# Nanobody substitutions against an Acidianus tRNA intron endonuclease

The nanobody covered a largely helical surface, bordered by loops and strands, on the tRNA intron endonuclease catalytic domain-containing protein from Acidianus. All structures were computed, and every statement about binding is a prediction drawn from a modeled interface rather than a measurement.

Target sequence: MTETKVEELLTKIMSSKISEKDLQELQAIYSNDKNFWNKISVVIDLRLRSKKAKISSKVDNLIYLYDSSGKVIGIVIIYNENEPLKINEIFKFIEIAKSSNVDAYLAIIDKYGDITYYNLSEVSLSKG

Starting nanobody: EVQLVESGGGLVQAGGSLRLSCVASGIGASMLAMAWYRQPPGNERDWVATIIRGVPSYADSVKGRFTVSRDNAKNTLYLQMNSLEPEDTATYYCWDRYNKIWGQGTLVTVSS

Modelled complex:
């Protein structure tokens, strides 16, 4: 199960017990995923901030946030600061969050690896 | 177009210390998942240390003697090497796991 293995490897990373063999396994799981290291970085950052976060196995570029009961309460979409924002993709994520009654967040990773989070659920869209 | 440039290698006596630097430049240089490897003369490239999102991990052979760190403002990865031994003689390479880019290497020679 890919999700179970990813969680095991994340635990090893966060506890400084990751080996090169473990990293090779992790890279093989995501060999064609250009967003792999971004997802790992955001999940680690969120967990260091005491948030319950998991990588989506179904949707690229997506992190799930959970409350203490295991209910999904938010979704996080990830961009690097040096890549153009795909506005249609962001609007689709906002629509998904609204239809699922969860919060939508945008995580931007800067060139230093620092992550800034924006709450997209507070974004007001003008109606003509 | 990410480039990695290592520096700080040289000749050092056993028991001595060196600090290696790896400066990352170019669009997409983020320092998210970085590593140090080394290649002893006539041998394969061996893993030394990894730092992912600021959390380091080390090969058993260097644990307690080497420290990997980074300075985000300078886009620089460091390897502090203490208590060096002749077995540490190698070309040291910086590896960016995110961009899959190697540096050119910097030679460390530890004399007995």
């Amino acid at each position: 199960m890919t999700e179970t293995k990813v969680e095991e490897l994340l635990t090893k990373i966060m506890s400084s017990k990751i080996s090169e063999k473990d990293l090779q396994e992790l890279q093989a799981i995501y060999s064609n995923d250009k967003n792999f290291w971004n997802k790992i970085s955001v999940v680690i950052d969120l967990r260091l901030r005491s948030k319950k976060a998991k990588i989506s196995s179904k949707v690229d570029n997506l992190i799930y946030l959970y409350d203490s009961s295991g209910k999904v309460i938010g979704i996080v979409i990830i961009y690097n600061e040096n890549e153009p924002l795909k506005i249609n993709e962001i609007f689709k994520f906002i629509e998904i969050a609204k239809s699922s009654n969860v919060d939508a967040y945008l995580a931007i990773i800067d060139k230093y690896g620092d992550i800034t989070y924006y709450n997209l659920s507070e974004v007001s869209l003008s109606k003509g | 177009e990410v480039q990695l440039v290592e520096s700080g290698g040289g000749l050092v006596q056993a028991g001595g210390s060196l600090r290696l630097s790896c400066v990352a430049s170019g669009i997409g240089a983020s320092m998210l998942a970085m590593a140090w490897y080394r290649q002893p003369p006539g041998n394969e490239r061996d893993w030394v240390a990894t730092i992912i999102r600021g959390v380091p991990s080390y090969a058993d052979s260097v644990k307690g003697r080497f420290t990997v760190s980074r300075d985000n403002a300078k886009n620089t990865l460091y390897l502090q090497m203490n208590s060096l031994e002749p077995e540490d003689t190698a070309t040291y390479y910086c590896w960016d796991r995110y961009n899959k880019i190697w540096g050119q290497g910097t030679l460390v020679t530890v004399s007995s």

Numbering is sequential along each chain and follows no antibody scheme. Each mutant was built on the template, the best design up to that point.

## 1. R97Y and K100R

In CDR3, R97 formed a salt bridge with target E20 and lay against target L23 and W37, while K100 had no lasting contact. The pair was predicted to boost binding and entered the template. Y97 met target L23, Y30 and W37, and R100 rested on target Y30 and S31, hydrogen-bonding to the former's backbone. Added packing may have outweighed the lost salt bridge, though neither substitution was tested alone.

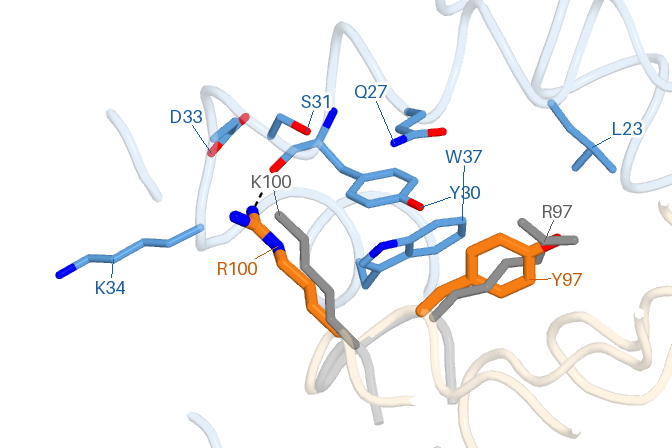
R97Y and K100R near target L23, Y30, S31 and W37, with old side chains gray, new ones orange and target residues blue. Throughout, dashed lines are the polar contacts of just the one model drawn; the text goes by what most predictions agree on, which may be fewer bonds.

## 2. I52N and Y98M

I52 in CDR2 touched target I13 and W37, and Y98 in CDR3 also leaned on that tryptophan. Predicted binding diminished sharply. The mutant could not be placed reliably, so no contacts explain the result, although polar asparagine plausibly suited this hydrophobic patch poorly.

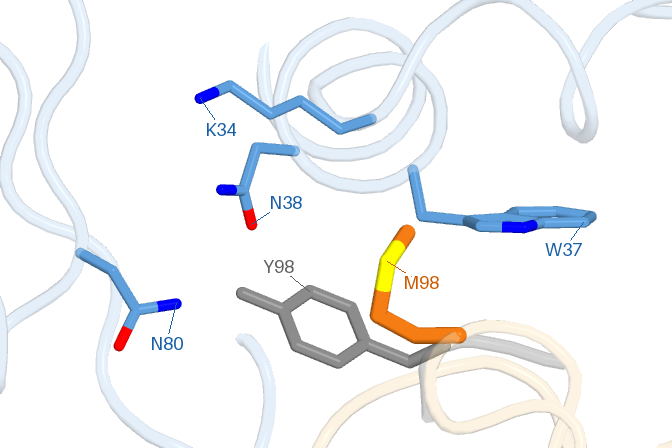
Y98M, laid onto the template's pose, beside target W37, N38 and N80.

## 3. V55F

V55 in CDR2 sat against target M14 and S16. Phenylalanine was predicted to boost binding and was carried forward. Its ring reached target I13, M14, I44 and L48, probably filling a hydrophobic hollow that valine was too short to span.

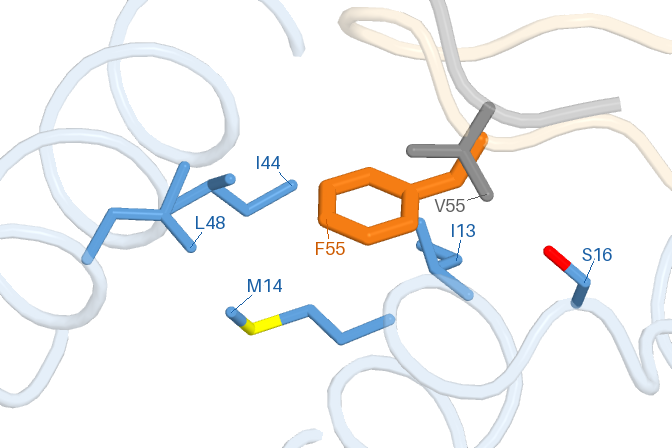
V55F among target I13, M14, I44 and L48.

## 4. S30H

S30 in CDR1 only grazed target K111. Histidine left predicted binding essentially unchanged, and the template stayed. H30 likewise just brushed that lysine, suggesting that the larger side chain found little to hold.

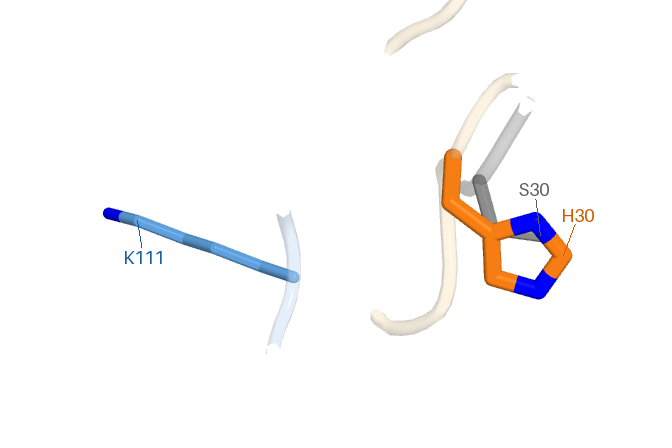
S30H next to target K111.

## 5. S30G and A33G

Within CDR1, S30 skimmed target K111 and A33 rested on target W37. The glycines were predicted to diminish binding and were dropped. Neither kept a steady contact, and binder Y97 lost target Y30. Removing the alanine methyl group or loosening the loop could have been responsible.

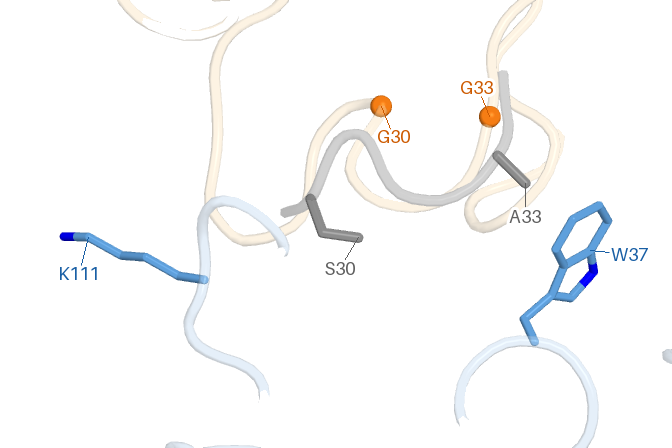
A33G and S30G with target W37 and K111.

## 6. L32K

L32 in CDR1 lightly touched target N38, S41, I109 and G113. Lysine made no appreciable difference to predicted binding and was not kept. It packed against target I109, while binder N72 lost its hydrogen bond to the target Y112 backbone, perhaps an even trade.

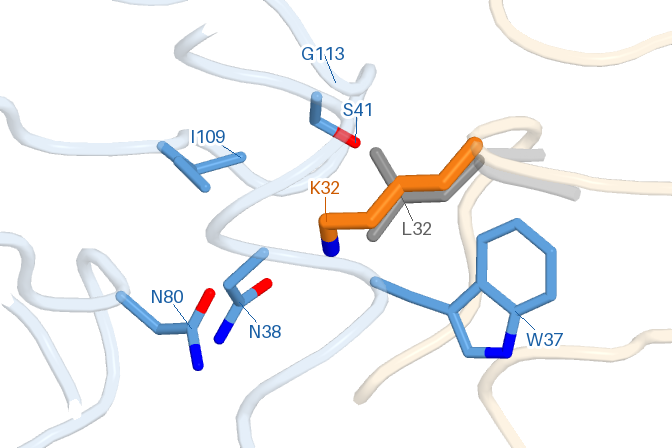
L32K near target N38, S41, I109 and G113.

## 7. S30H and R100W

Binder S30 barely reached target K111, whereas R100 lay on target Y30 and S31 and hydrogen-bonded to their backbones. Predicted binding held level, leaving the template in place. H30 made only glancing contacts, and W100 preserved the packing without the hydrogen bonds. A large side chain covering this spot may therefore have been sufficient.

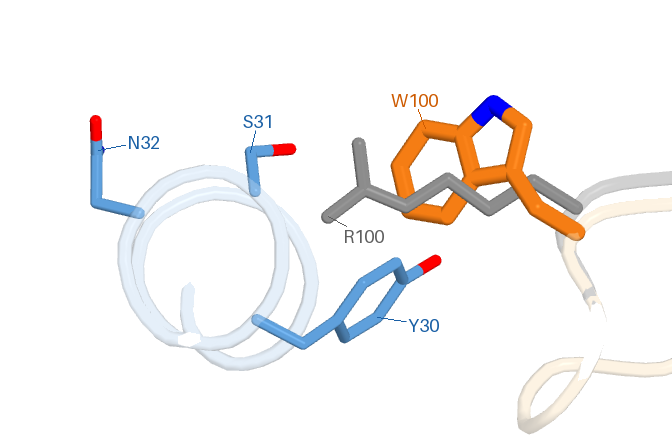
R100W beside target Y30 and S31.

## 8. F55L

Binder F55 nestled among target I13, M14, I44 and L48. Leucine was predicted to diminish binding, so phenylalanine remained. Of that cluster, L55 reached only target I13. New contacts elsewhere apparently could not compensate, suggesting that this hollow needed size as well as hydrophobicity.

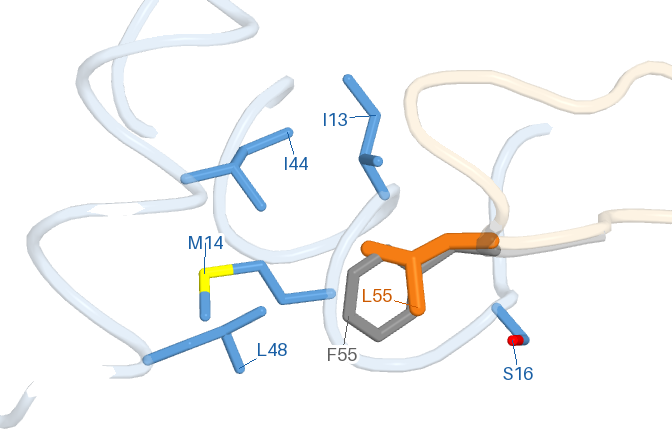
F55L among target I13, M14, I44 and L48.

## 9. S30H and R53T

Binder S30 grazed target K111, while R53 in CDR2 ran along target S41 and I44 and hydrogen-bonded to the target G113 backbone. The mutant was predicted to bind about as well as the template and was not adopted. H30 remained in light contact, and T53 kept the packing but lost the hydrogen bond. Arginine's positive charge thus appeared dispensable.

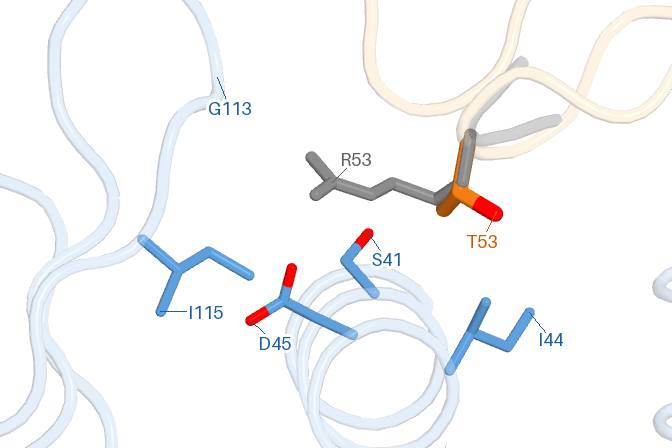
R53T near target S41, I44, D45 and G113.

## 10. S57L and R100K

S57 in CDR2 hydrogen-bonded to the backbone of target K17 and I18, and R100 did the same at target Y30 and S31. A large drop in predicted binding ruled this pair out. L57 touched target S16 and I18 but had no hydroxyl for hydrogen bonding. K100 retained a bond to target S31 but lost the arginine's packing. Either loss could have mattered.

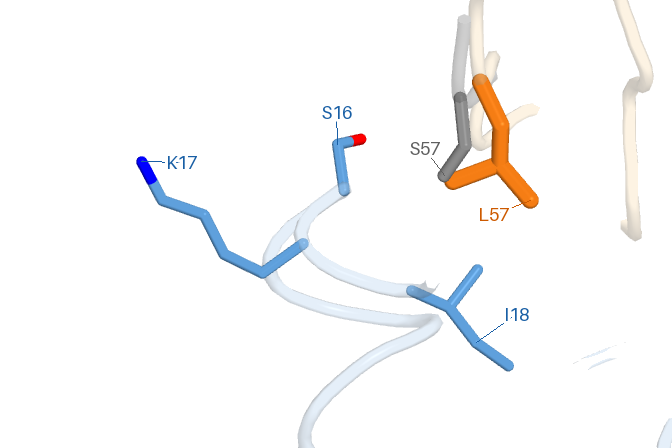
S57L alongside target S16, K17 and I18.

## 11. I27W and L32V

Both CDR1 residues made faint contacts, I27 with target N82 and L32 around target S41 and G113. The pair had no clear effect on predicted binding and was set aside. W27 settled against target N82 and V32 stayed loosely engaged. Any gain may have been offset by contacts lost at binder N72 and Y97.

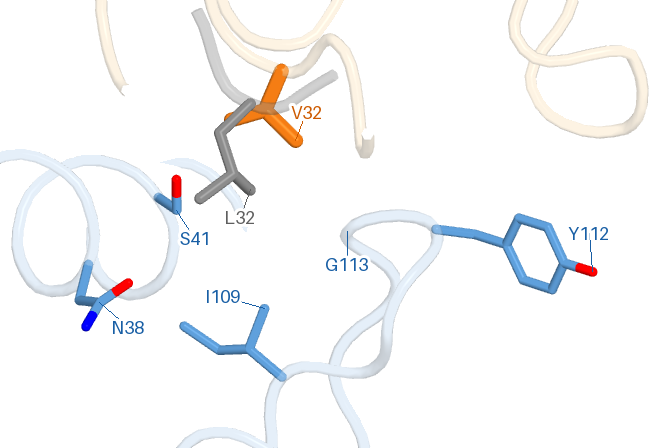
L32V near target S41, I109 and G113.

## 12. S30H and Y97M

Binder S30 skimmed target K111, and Y97 pressed against target Y30 and W37. Together the substitutions were predicted to boost binding, and this mutant became the template. H30 now lay against target Y112 and G113. M97 kept the tyrosine's partners and added a hydrogen bond from its own backbone to target W37. Because S30H alone had been neutral, flexible methionine probably made the difference, though it may have depended on the histidine.

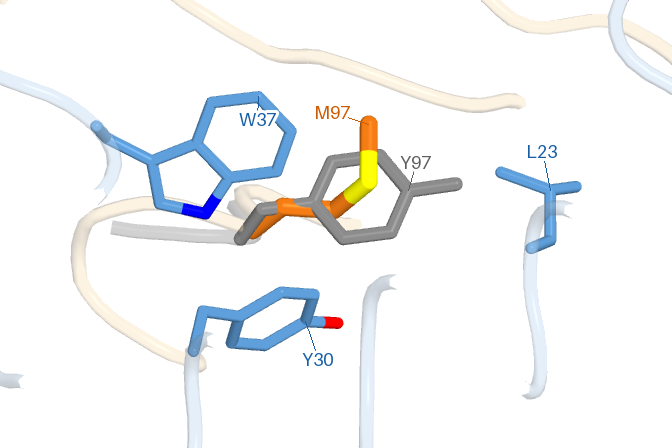
Y97M with target L23, Y30 and W37.

## 13. A33D and F55S

Binder A33 touched target W37, and F55 occupied the hollow lined by target I13, M14, I44 and L48. These substitutions were predicted to diminish binding greatly and were discarded. D33 still met target W37, while S55 managed only a hydrogen bond to the target I13 backbone. Emptying the hollow was likely costly, as with leucine, but a charge against tryptophan may also have hurt.

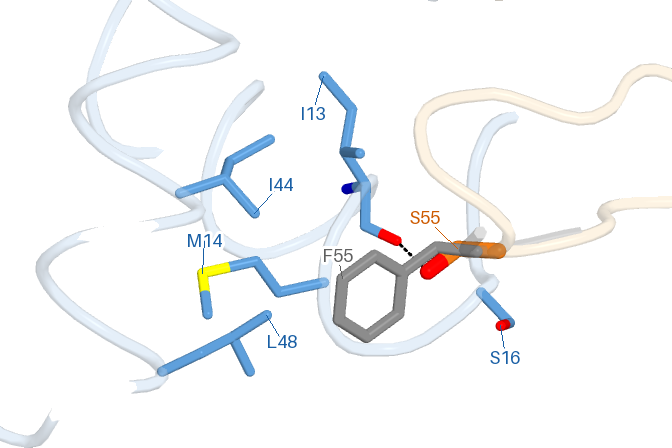
F55S among target I13, M14, I44 and L48.

## 14. R53D

Binder R53 contacted target S41, I44 and the G113 backbone. With aspartate, predicted binding diminished steeply, so arginine stayed. The nanobody shifted its pose, and D53 had no stable partner. Since uncharged threonine had been tolerated, repulsion from nearby target D45 was a plausible cause.

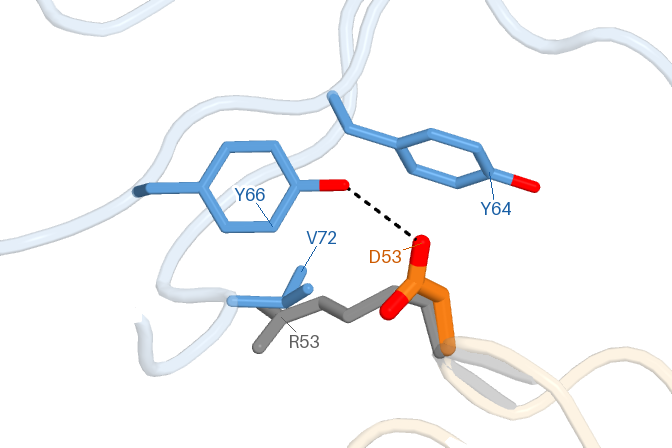
R53D, with the template laid onto the mutant's pose, near target Y64, Y66 and V72.

## 15. I27S

In this template, I27 rested against target N82. Serine was predicted to leave binding much the same and was not retained. S27 scarcely reached the asparagine, implying that packing there contributed little.

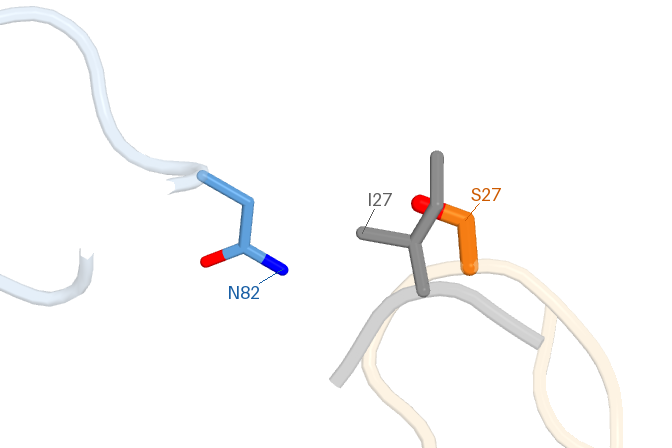
I27S beside target N82.

## 16. L32H and Y98L

Binder L32 touched target G113, while Y98 lay against target W37 and N38 and hydrogen-bonded to target N38 and N80. The pair was predicted to diminish binding, and the template stood. H32 gained a hydrogen bond to the target G113 backbone. L98 engaged target Y30 and W37 but gave up the asparagine contacts. That loss was a likely cause, since other changes at binder position 32 had been tolerated, but the substitutions were not separated.

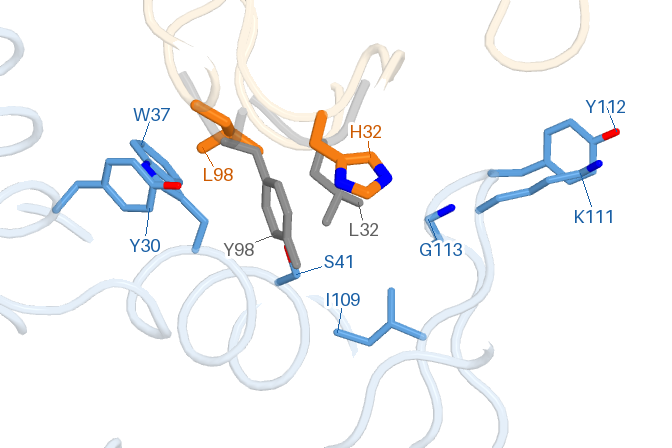
Y98L and L32H near target Y30, W37 and G113.

## The final design

Mutant 12 was the best overall. It carried S30H, V55F, R97M and K100R and was predicted to bind far better than the starting nanobody, with a confidently modeled interface.

Final sequence: EVQLVESGGGLVQAGGSLRLSCVASGIGAHMLAMAWYRQPPGNERDWVATIIRGFPSYADSVKGRFTVSRDNAKNTLYLQMNSLEPEDTATYYCWDMYNRIWGQGTLVTVSS

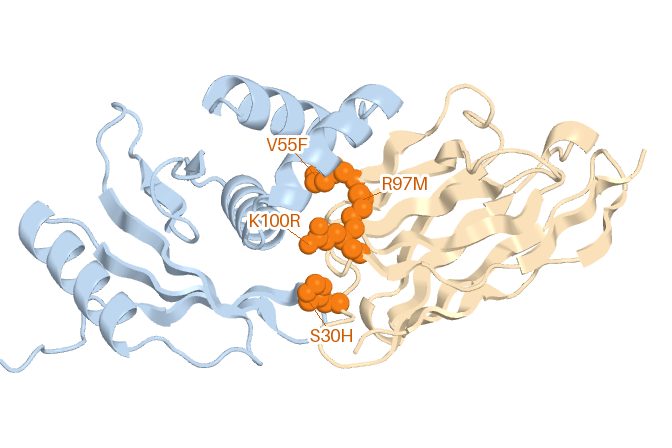
The final complex, with the target pale blue, the binder pale orange and side chains that differ from the start as orange spheres.

## What this target wants

The predictions most clearly favored a large aromatic side chain at binder position 55, facing target I13, M14, I44 and L48, where valine and leucine both fell short. Around target W37, the favored design used small A33, hydrophobic I52 and M97, and Y98, which combined packing with hydrogen bonds. Binder S57 offered a small polar side chain to the target's S16–I18 backbone, and bulky arginine or tryptophan at position 100 covered target Y30. These latter preferences came from paired substitutions and were less certain.

Binder positions 27, 30 and 32 accepted several side chains, and position 53 accepted arginine or threonine. The predictions argued against aspartate at 53 and smaller residues at 55. More tentatively, they disfavored glycine or aspartate at 33, asparagine at 52, and losing the hydroxyl at 57 or 98.